Side-chain replacements in a minibinder against an archaeal SprT-like domain

The site on this SprT-like domain-containing protein, from a Euryarchaeota archaeon, poses a mixed chemical problem. An exposed strand edge offers backbone hydrogen bonds, while the neighbouring helices and loops present nonpolar patches among histidines and charged groups. A 64-residue minibinder has to accommodate both kinds of surface in one pose. All structures and binding outcomes here are computational estimates, and none has been measured.

Target: MQNSNNIDPVKISNFLKNIPVPEKNPEIPSELKFKIEKLAGEEIPNLSILFENIELVWLLSSDNRLGVTTFSGDYNEIFRKKRLNLPLGDIKIGLHPILIDDEKLYNHTLVHEILHASGMFEHSPRHDQLTNEIAPSPSFSESSVLRYLQAIVISTTDVLSWECKNCNFIWTRNTFIRPKKCPKCSSFL

Starting binder: QKFEFSFRFSYLIYRLIRILRRIRRRASAAEDDDDDDDAEEAEELEEAIQPLLALMFAFSARRR

The predicted pose of the binder on its target:
Amino acid sequence: MQNSNNIDPVKISNFLKNIPVPEKNPEIPSELKFKIEKLAGEEIPNLSILFENIELVWLLSSDNRLGVTTFSGDYNEIFRKKRLNLPLGDIKIGLHPILIDDEKLYNHTLVHEILHASGMFEHSPRHDQLTNEIAPSPSFSESSVLRYLQAIVISTTDVLSWECKNCNFIWTRNTFIRPKKCPKCSSFL
Amino acid sequence: QKFEFSFRFSYLIYRLIRILRRIRRRASAAEDDDDDDDAEEAEELEEAIQPLLALMFAFSARRR
């Protein structure tokens, strides 16, 4: 049976589907509101109205999106309002419940969506730069979601553990790239 | 008919691919044996990710 070289779609679907959706809606942390105002406030007309118009909700656990921004109007109406620097109306932002236990990815995703809600519709270099300045994307050590994806990829490889030839220590592969030094004896691998 | 933007799981996978490509490029520019091993591992992992990326696109199409 060849299970280490293929990603199992049933396993991924079942994991996502089983993530519980909290009853209490998510909220925008006060610190993020402050950072958005400080770092992007001059670029976002009607920022205080924007925050009042956002309804933040959890997505279904079966959703394949981490975040989504939904406007109350169609494309033409929303672009007209943006061109005229008018408030864009009621906005719903949905976040995936997998983010509950991943604070840095939660904040990064939320800022990404708030910037869309502010009228930055394209994934432009400026949108990316500003999102990362306000709420940097986490590293693998800082994100349970990224570690989960890493583990899935590792499970499809031929190398599932590392071995130190100096002290014969063996440990489960938890990184993409072989470490330079043994975690037990510090000898080069 | 609502206007929306989304941030998908596939974006995280694409970011992972970019990280692996950066590691491979740096290792290819170096002449150290350890860096050659890093480049080979990064390429192997990038190839292993492609089915995951295709799967996430398929989930997106079915659910939209």

The binder begins with a loop and short strand running along target residues L66 to F71, followed by two helices. Each trial is compared with the reference, the best design up to that point, initially the starting binder. Replacements always refer to the binder.

Trial 1. E41F is predicted to be damaging, and the reference stands. In the second helix, binder E41 lies against target I177 and hydrogen-bonds to the backbone of R178. Phenylalanine cannot accept that bond and adds bulk, either of which may matter. The variant has no reliable pose from which to judge.

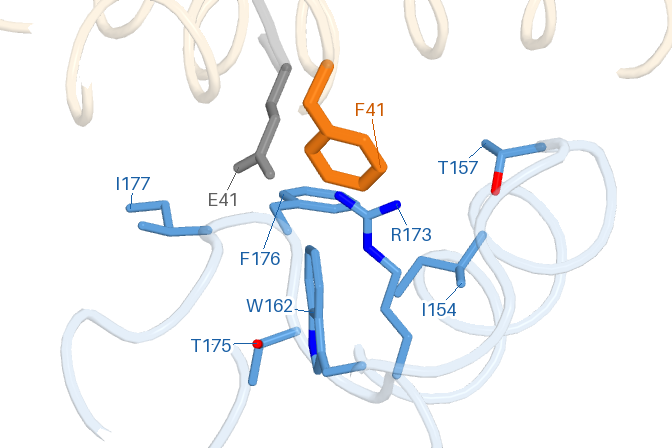
E41F near target R173, F176 and I177, with the old side chain gray, the new one orange and target residues blue, as in all close-ups. Each close-up shows one of several predicted models, with close polar atoms joined by dashes; the discussion ignores those that don't recur across predictions.

Trial 2. With L16M the modelled interface improves, and this becomes the reference. Binder L16, in the first helix, contacts target F140 and F176. Methionine keeps both and also reaches L149, suggesting that a longer, flexible chain fits this nonpolar patch more fully. Elsewhere, binder F7 gains contact with target H108 and binder F9 a backbone bond to target N64, while E41 loses its bond to target R178.

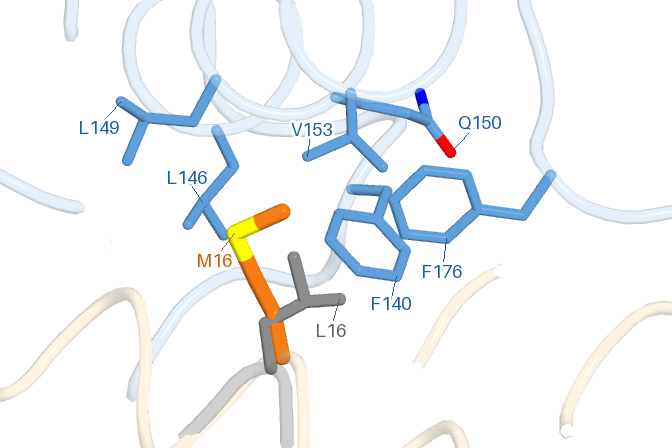
L16M among target F140, L146, L149 and F176.

Trial 3. R8E is predicted to be tolerated, with no gain, so it is not kept. Binder R8, on the strand, rests against target R65, whereas glutamate only grazes N64, R65 and L66. Reversing the charge beside an arginine might seem useful, but no salt bridge appears.

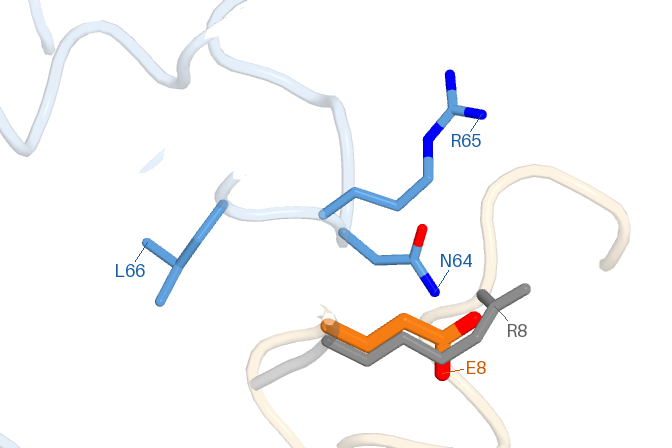
R8E beside target N64, R65 and L66.

Trial 4. L12W/L20Y/I23F underperforms badly in silico and is dropped. Along the first helix, binder L12 nestles among target L66, L105, L146 and L149, binder L20 meets F176, and I23 skims I177. With all three enlarged to aromatics, no credible pose emerges. Crowding is plausible, but cannot be assigned to one position.

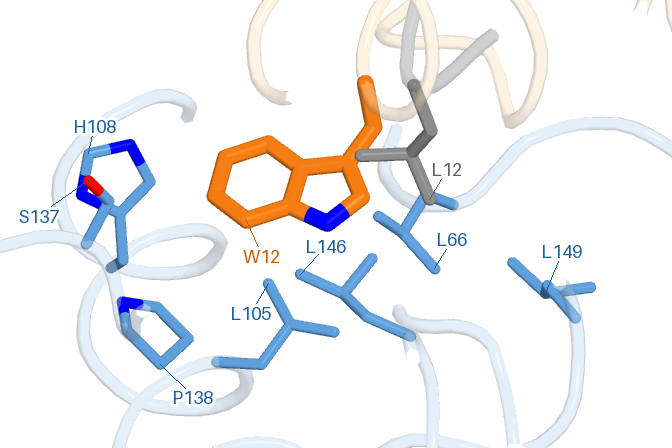
L12W among target L66, L105, L146 and L149.

Trial 5. For F3V/L12M/L52M, predicted affinity falls sharply, and the reference stays. Binder F3, in the opening loop, contacts target F71, Y75, I78 and F121, a largely aromatic cluster that valine would fill less well. The methionines alter the L12 contact and that of second-helix L52 with target I7, L149 and I152. The pose is unresolved, and the three effects cannot be separated.

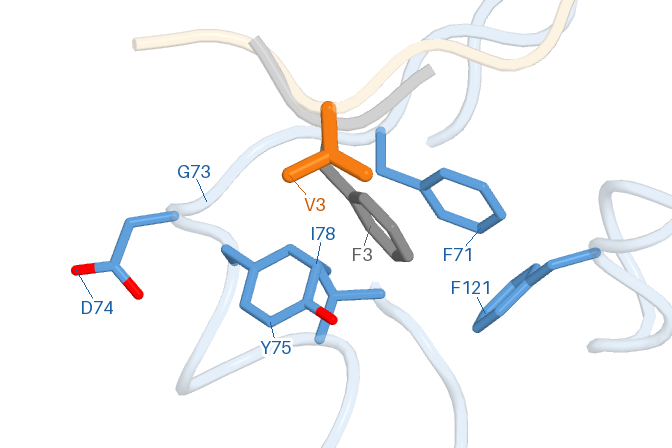
F3V beside target F71, Y75, I78 and F121.

Trial 6. F59Y leaves the modelled interface about as good as before and is not adopted. Late in the second helix, either ring lies against target N64, and the backbone hydrogen bond to that residue persists. Tyrosine adds a bond to the backbone of target S62, which perhaps only repays the cost of taking its hydroxyl out of water.

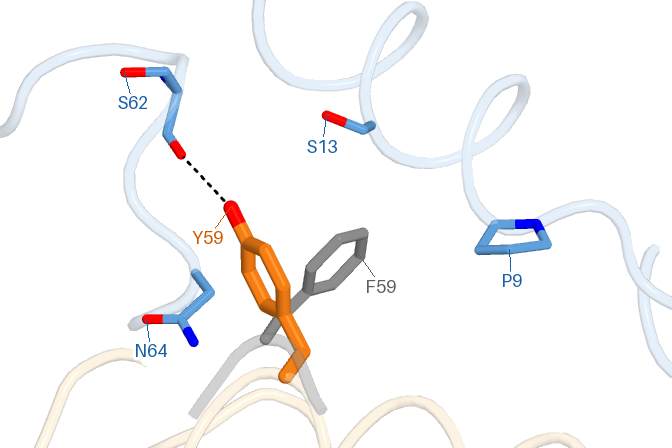
F59Y near target S62 and N64.

Trial 7. R63Q is neutral in silico, so the reference is unchanged. Binder R63, in the terminal loop, sits close to the like charge of target R65. Glutamine removes that pairing and just brushes S62, while binder F59 gains contact with target L16. The repulsion probably costs little at this flexible end.

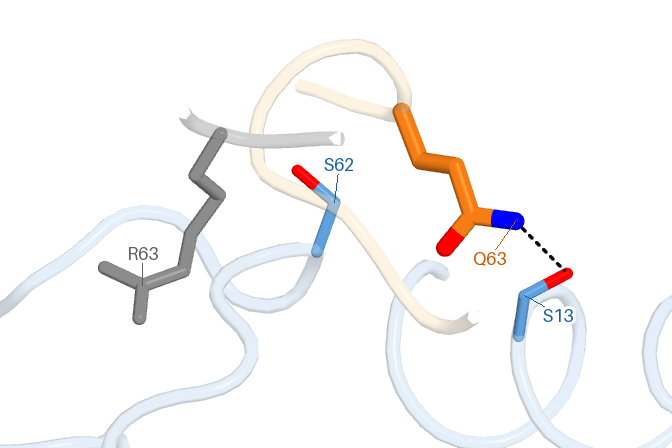
R63Q near target S13 and S62, with the old binder laid onto the new pose.

Trial 8. F5P is predicted to be advantageous and joins L16M in the reference. Just before the strand, binder F5 forms a backbone bond with target T69 and contacts F71, H116 and F121. Proline gives up F121 but keeps the rest and packs against T69. New backbone bonds link binder F3 to target G73 and binder S6 to target H123. Proline's restricted backbone may hold this segment in a shape that suits the strand edge.

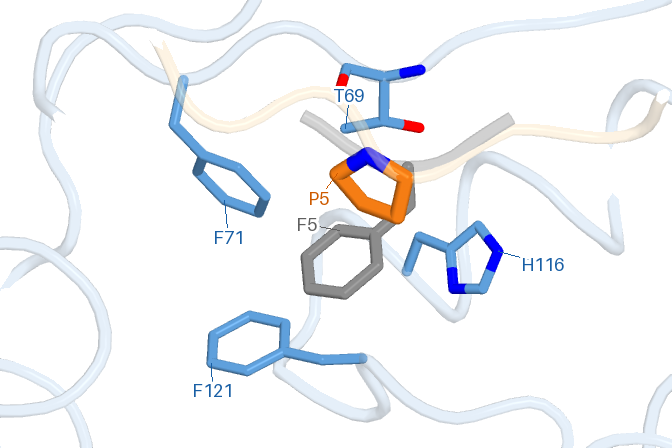
F5P among target T69, F71, H116 and F121.

Trial 9. With A48Y the modelled interface deteriorates, and the replacement is set aside. Binder A48, in the second helix, makes only glancing contact with target I7, V153 and T156. Tyrosine packs against V153 and T156, hydrogen-bonding to T156 and the V153 backbone, and binder L20 gains target I177. However, binder I19 loses target F140, and binder E41 loses both I177 and a salt bridge to R173. Accommodating the ring this way seems to cost more than it returns.

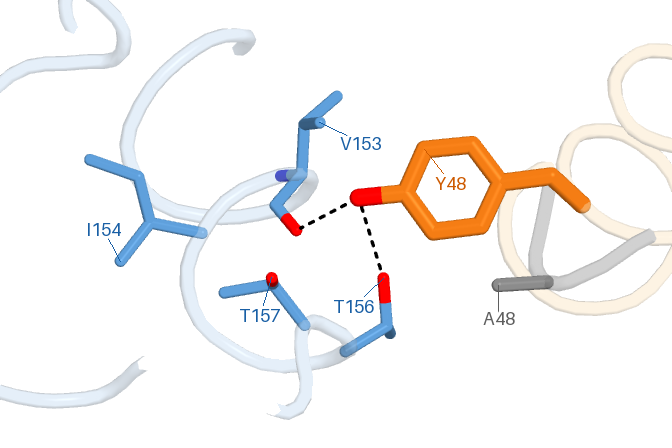
A48Y near target V153 and T156, with the old binder laid onto the new pose.

Trial 10. R64S makes no appreciable difference to predicted affinity and is not retained. Neither side chain holds a lasting target contact at the binder's last position, consistent with an exposed terminus.

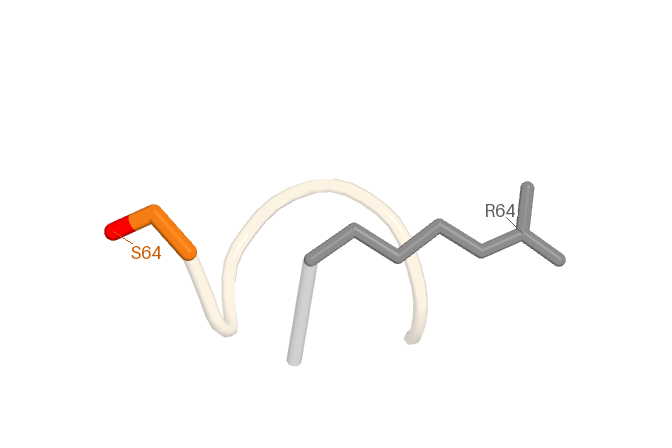
R64S, with the old binder laid onto the new pose and no target residue near enough to draw.

Trial 11. F3N/A48R/R64S is predicted to be severely damaging and is discarded, with no dependable pose. Asparagine puts a small polar group where binder F3 meets target F71, D74, Y75, I78 and F121, and arginine brings a long, charged chain near target V153. Since the noncontacting R64S is tolerated alone, suspicion falls on the other two, separately or together.

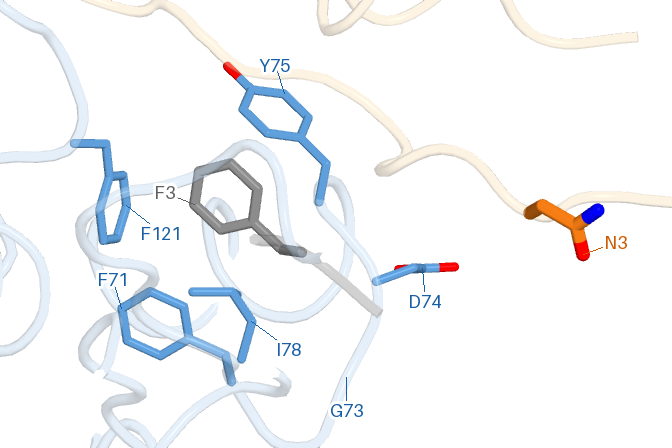
F3N near target F71, Y75, I78 and F121, with the variant laid onto the earlier design's pose.

Trial 12. Predicted affinity falls steeply with L45E, so leucine stays. In the second helix, binder L45 lies against target F176, and the glutamate variant finds no convincing pose. A carboxylate is a poor partner for a phenyl ring and costly to bury, which probably explains the loss.

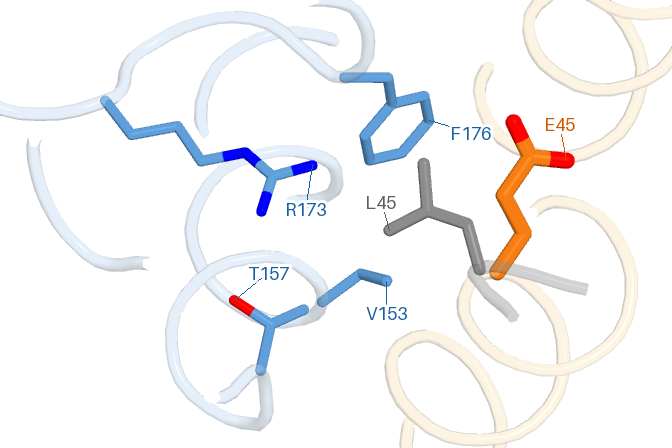
L45E near target V153, R173 and F176, with the variant laid onto the earlier design's pose.

Trial 13. L12F/L20E/D34Y greatly underperforms in silico and is not carried forward. It enlarges binder L12 in its leucine-lined pocket, puts a charge where binder L20 meets target F176, and changes a loop residue with no stable target contact. The first two are likelier causes, though without a trustworthy pose or separate tests this remains a guess.

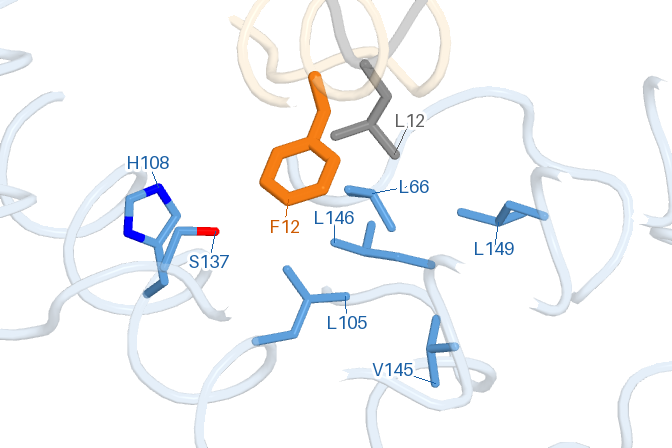
L12F among target L66, L105, L146 and L149.

Trial 14. The modelled interface deteriorates markedly with L55K, and the reference holds. Binder L55, in the second helix, contacts target P9 and I12, while lysine keeps no steady contact. Binder M56 picks up I12, but binder L12, I19 and F59 lose target L105, F140 and N64, respectively. A charge at this nonpolar spot appears to unsettle both helices.

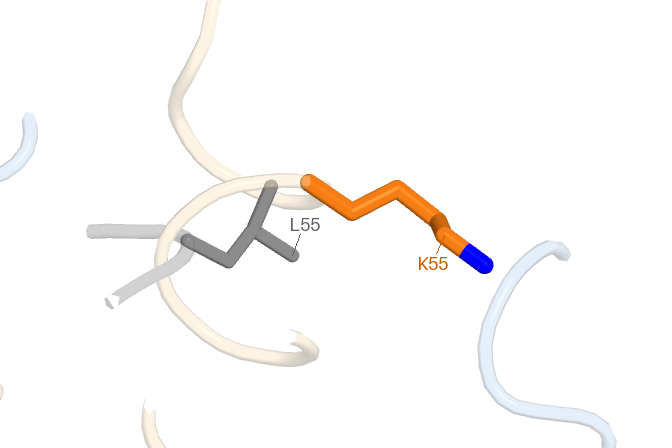
L55K, with the old binder laid onto the new pose and no target residue near enough to draw.

Trial 15. K2L/L52H/L55F underperforms in silico and is left behind. In the opening loop, leucine keeps target T70 and adds G73. Histidine at 52 weakens the contact with target I152, and phenylalanine at 55 loses P9 and I12. The pose shifts: binder L20 gains target I177, but binder L12, M16 and I19 lose L66, F176 and F140, respectively. The second-helix replacements look the likelier cause, although neither is isolated.

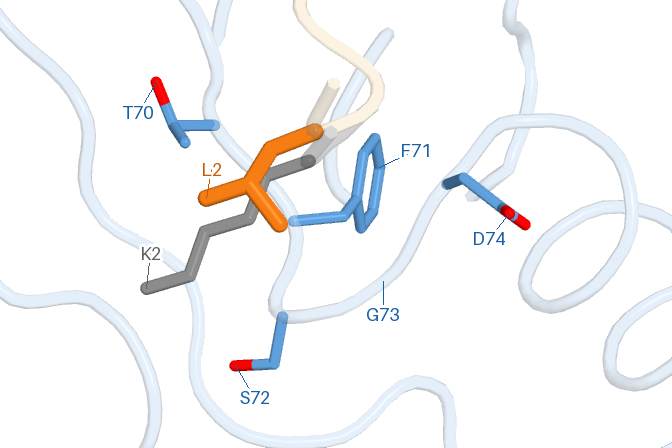
K2L beside target T70 and G73.

Trial 16. R15H is predicted to be highly damaging, so arginine remains. From the first helix, binder R15 hydrogen-bonds to target S137, and with histidine the binder cannot be placed reliably. The shorter, mostly neutral side chain may lack the reach or charge this polar spot needs.

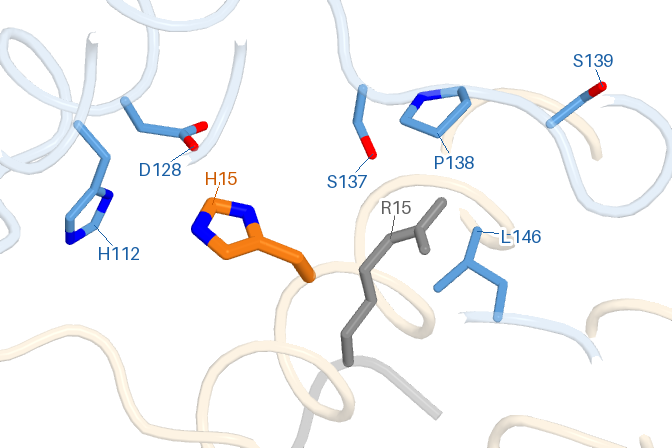
R15H near target H112, D128 and S137.

Trial 17. With F3N/F9I/L12I, predicted affinity falls far below that of the reference, which is retained. Binder F9 starts the first helix, contacting target N64, R65, L66, H96 and I98. The variant removes this ring and that of F3, and moves the branch point of L12 next to the backbone. No settled pose results. Poorer packing at any of these sites could be responsible.

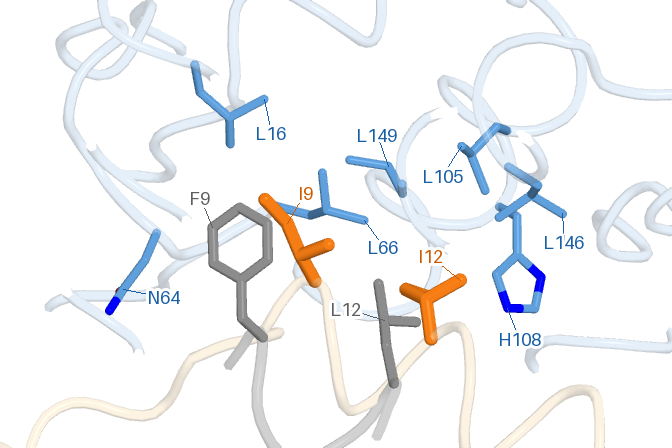
F9I and L12I near target N64, L66, L105 and L146.

Trial 18. D37Q/A48Y/R63P outperforms the reference in silico and is adopted. Binder Y48 now lies against target V153, I154, T157 and F176 and hydrogen-bonds to R173, a different seating from trial 9. Q37, replacing a second-helix aspartate with no steady contact, grazes target L189. P63 brushes target S62, giving up arginine's salt bridge to D63 and its proximity to R65. Binder M16 gains target L146, and L20 gains F140. The salt bridge to target R173 passes from binder E41 to E44, while E41 loses I177 and binder L12 loses L149. Because A48Y alone is unfavorable, the gain belongs to the combination, and the contacts do not show how its partners help.

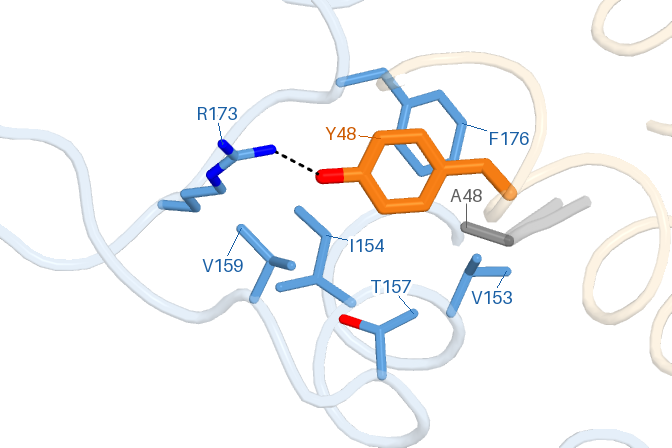
A48Y among target V153, I154, T157, R173 and F176, with the old binder laid onto the new pose.

The best design overall carries F5P/L16M/D37Q/A48Y/R63P. It far outperforms the starting binder in silico, and its interface is predicted with confidence.

Final binder: QKFEPSFRFSYLIYRMIRILRRIRRRASAAEDDDDDQDAEEAEELEEYIQPLLALMFAFSARPR

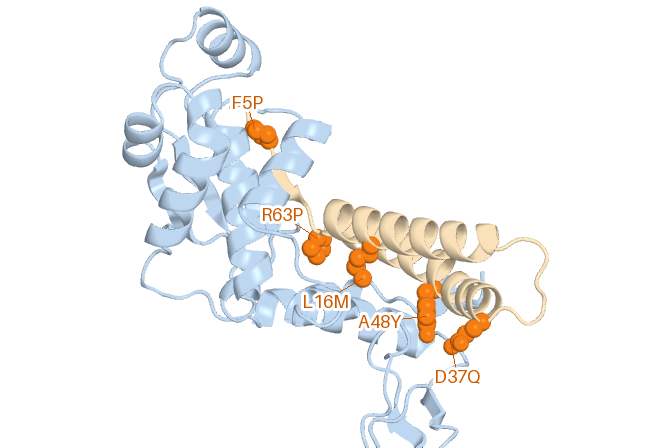
The final complex, with the target pale blue, the binder pale orange and side chains that differ from the start as orange spheres.

For this target, the predictions favor an extended segment making backbone bonds along target L66 to G73, with proline at binder position 5. Aromatic anchors accompany it: binder F3 in the cluster around target Y75, F7 against target H108 and H112, and F9 against H96 and I98. Variants changing binder F3, F9 or L12 all fare poorly, but only in combinations, and F7 is untested, so retaining these is prudent rather than individually proven.

On the helices, the predictions favor methionine at binder position 16 for the patch around target F140, L149 and F176, arginine at 15 to reach target S137, and leucines at 45 and 55 against nonpolar surface. Tyrosine at 48 is favored only in the company of D37Q/R63P. Binder positions 8, 59, 63 and 64 tolerate the single replacements tried, without benefit. The predictions argue against charges at 45 or 55, histidine at 15, phenylalanine at 41, and new local contacts that come at the expense of packing elsewhere.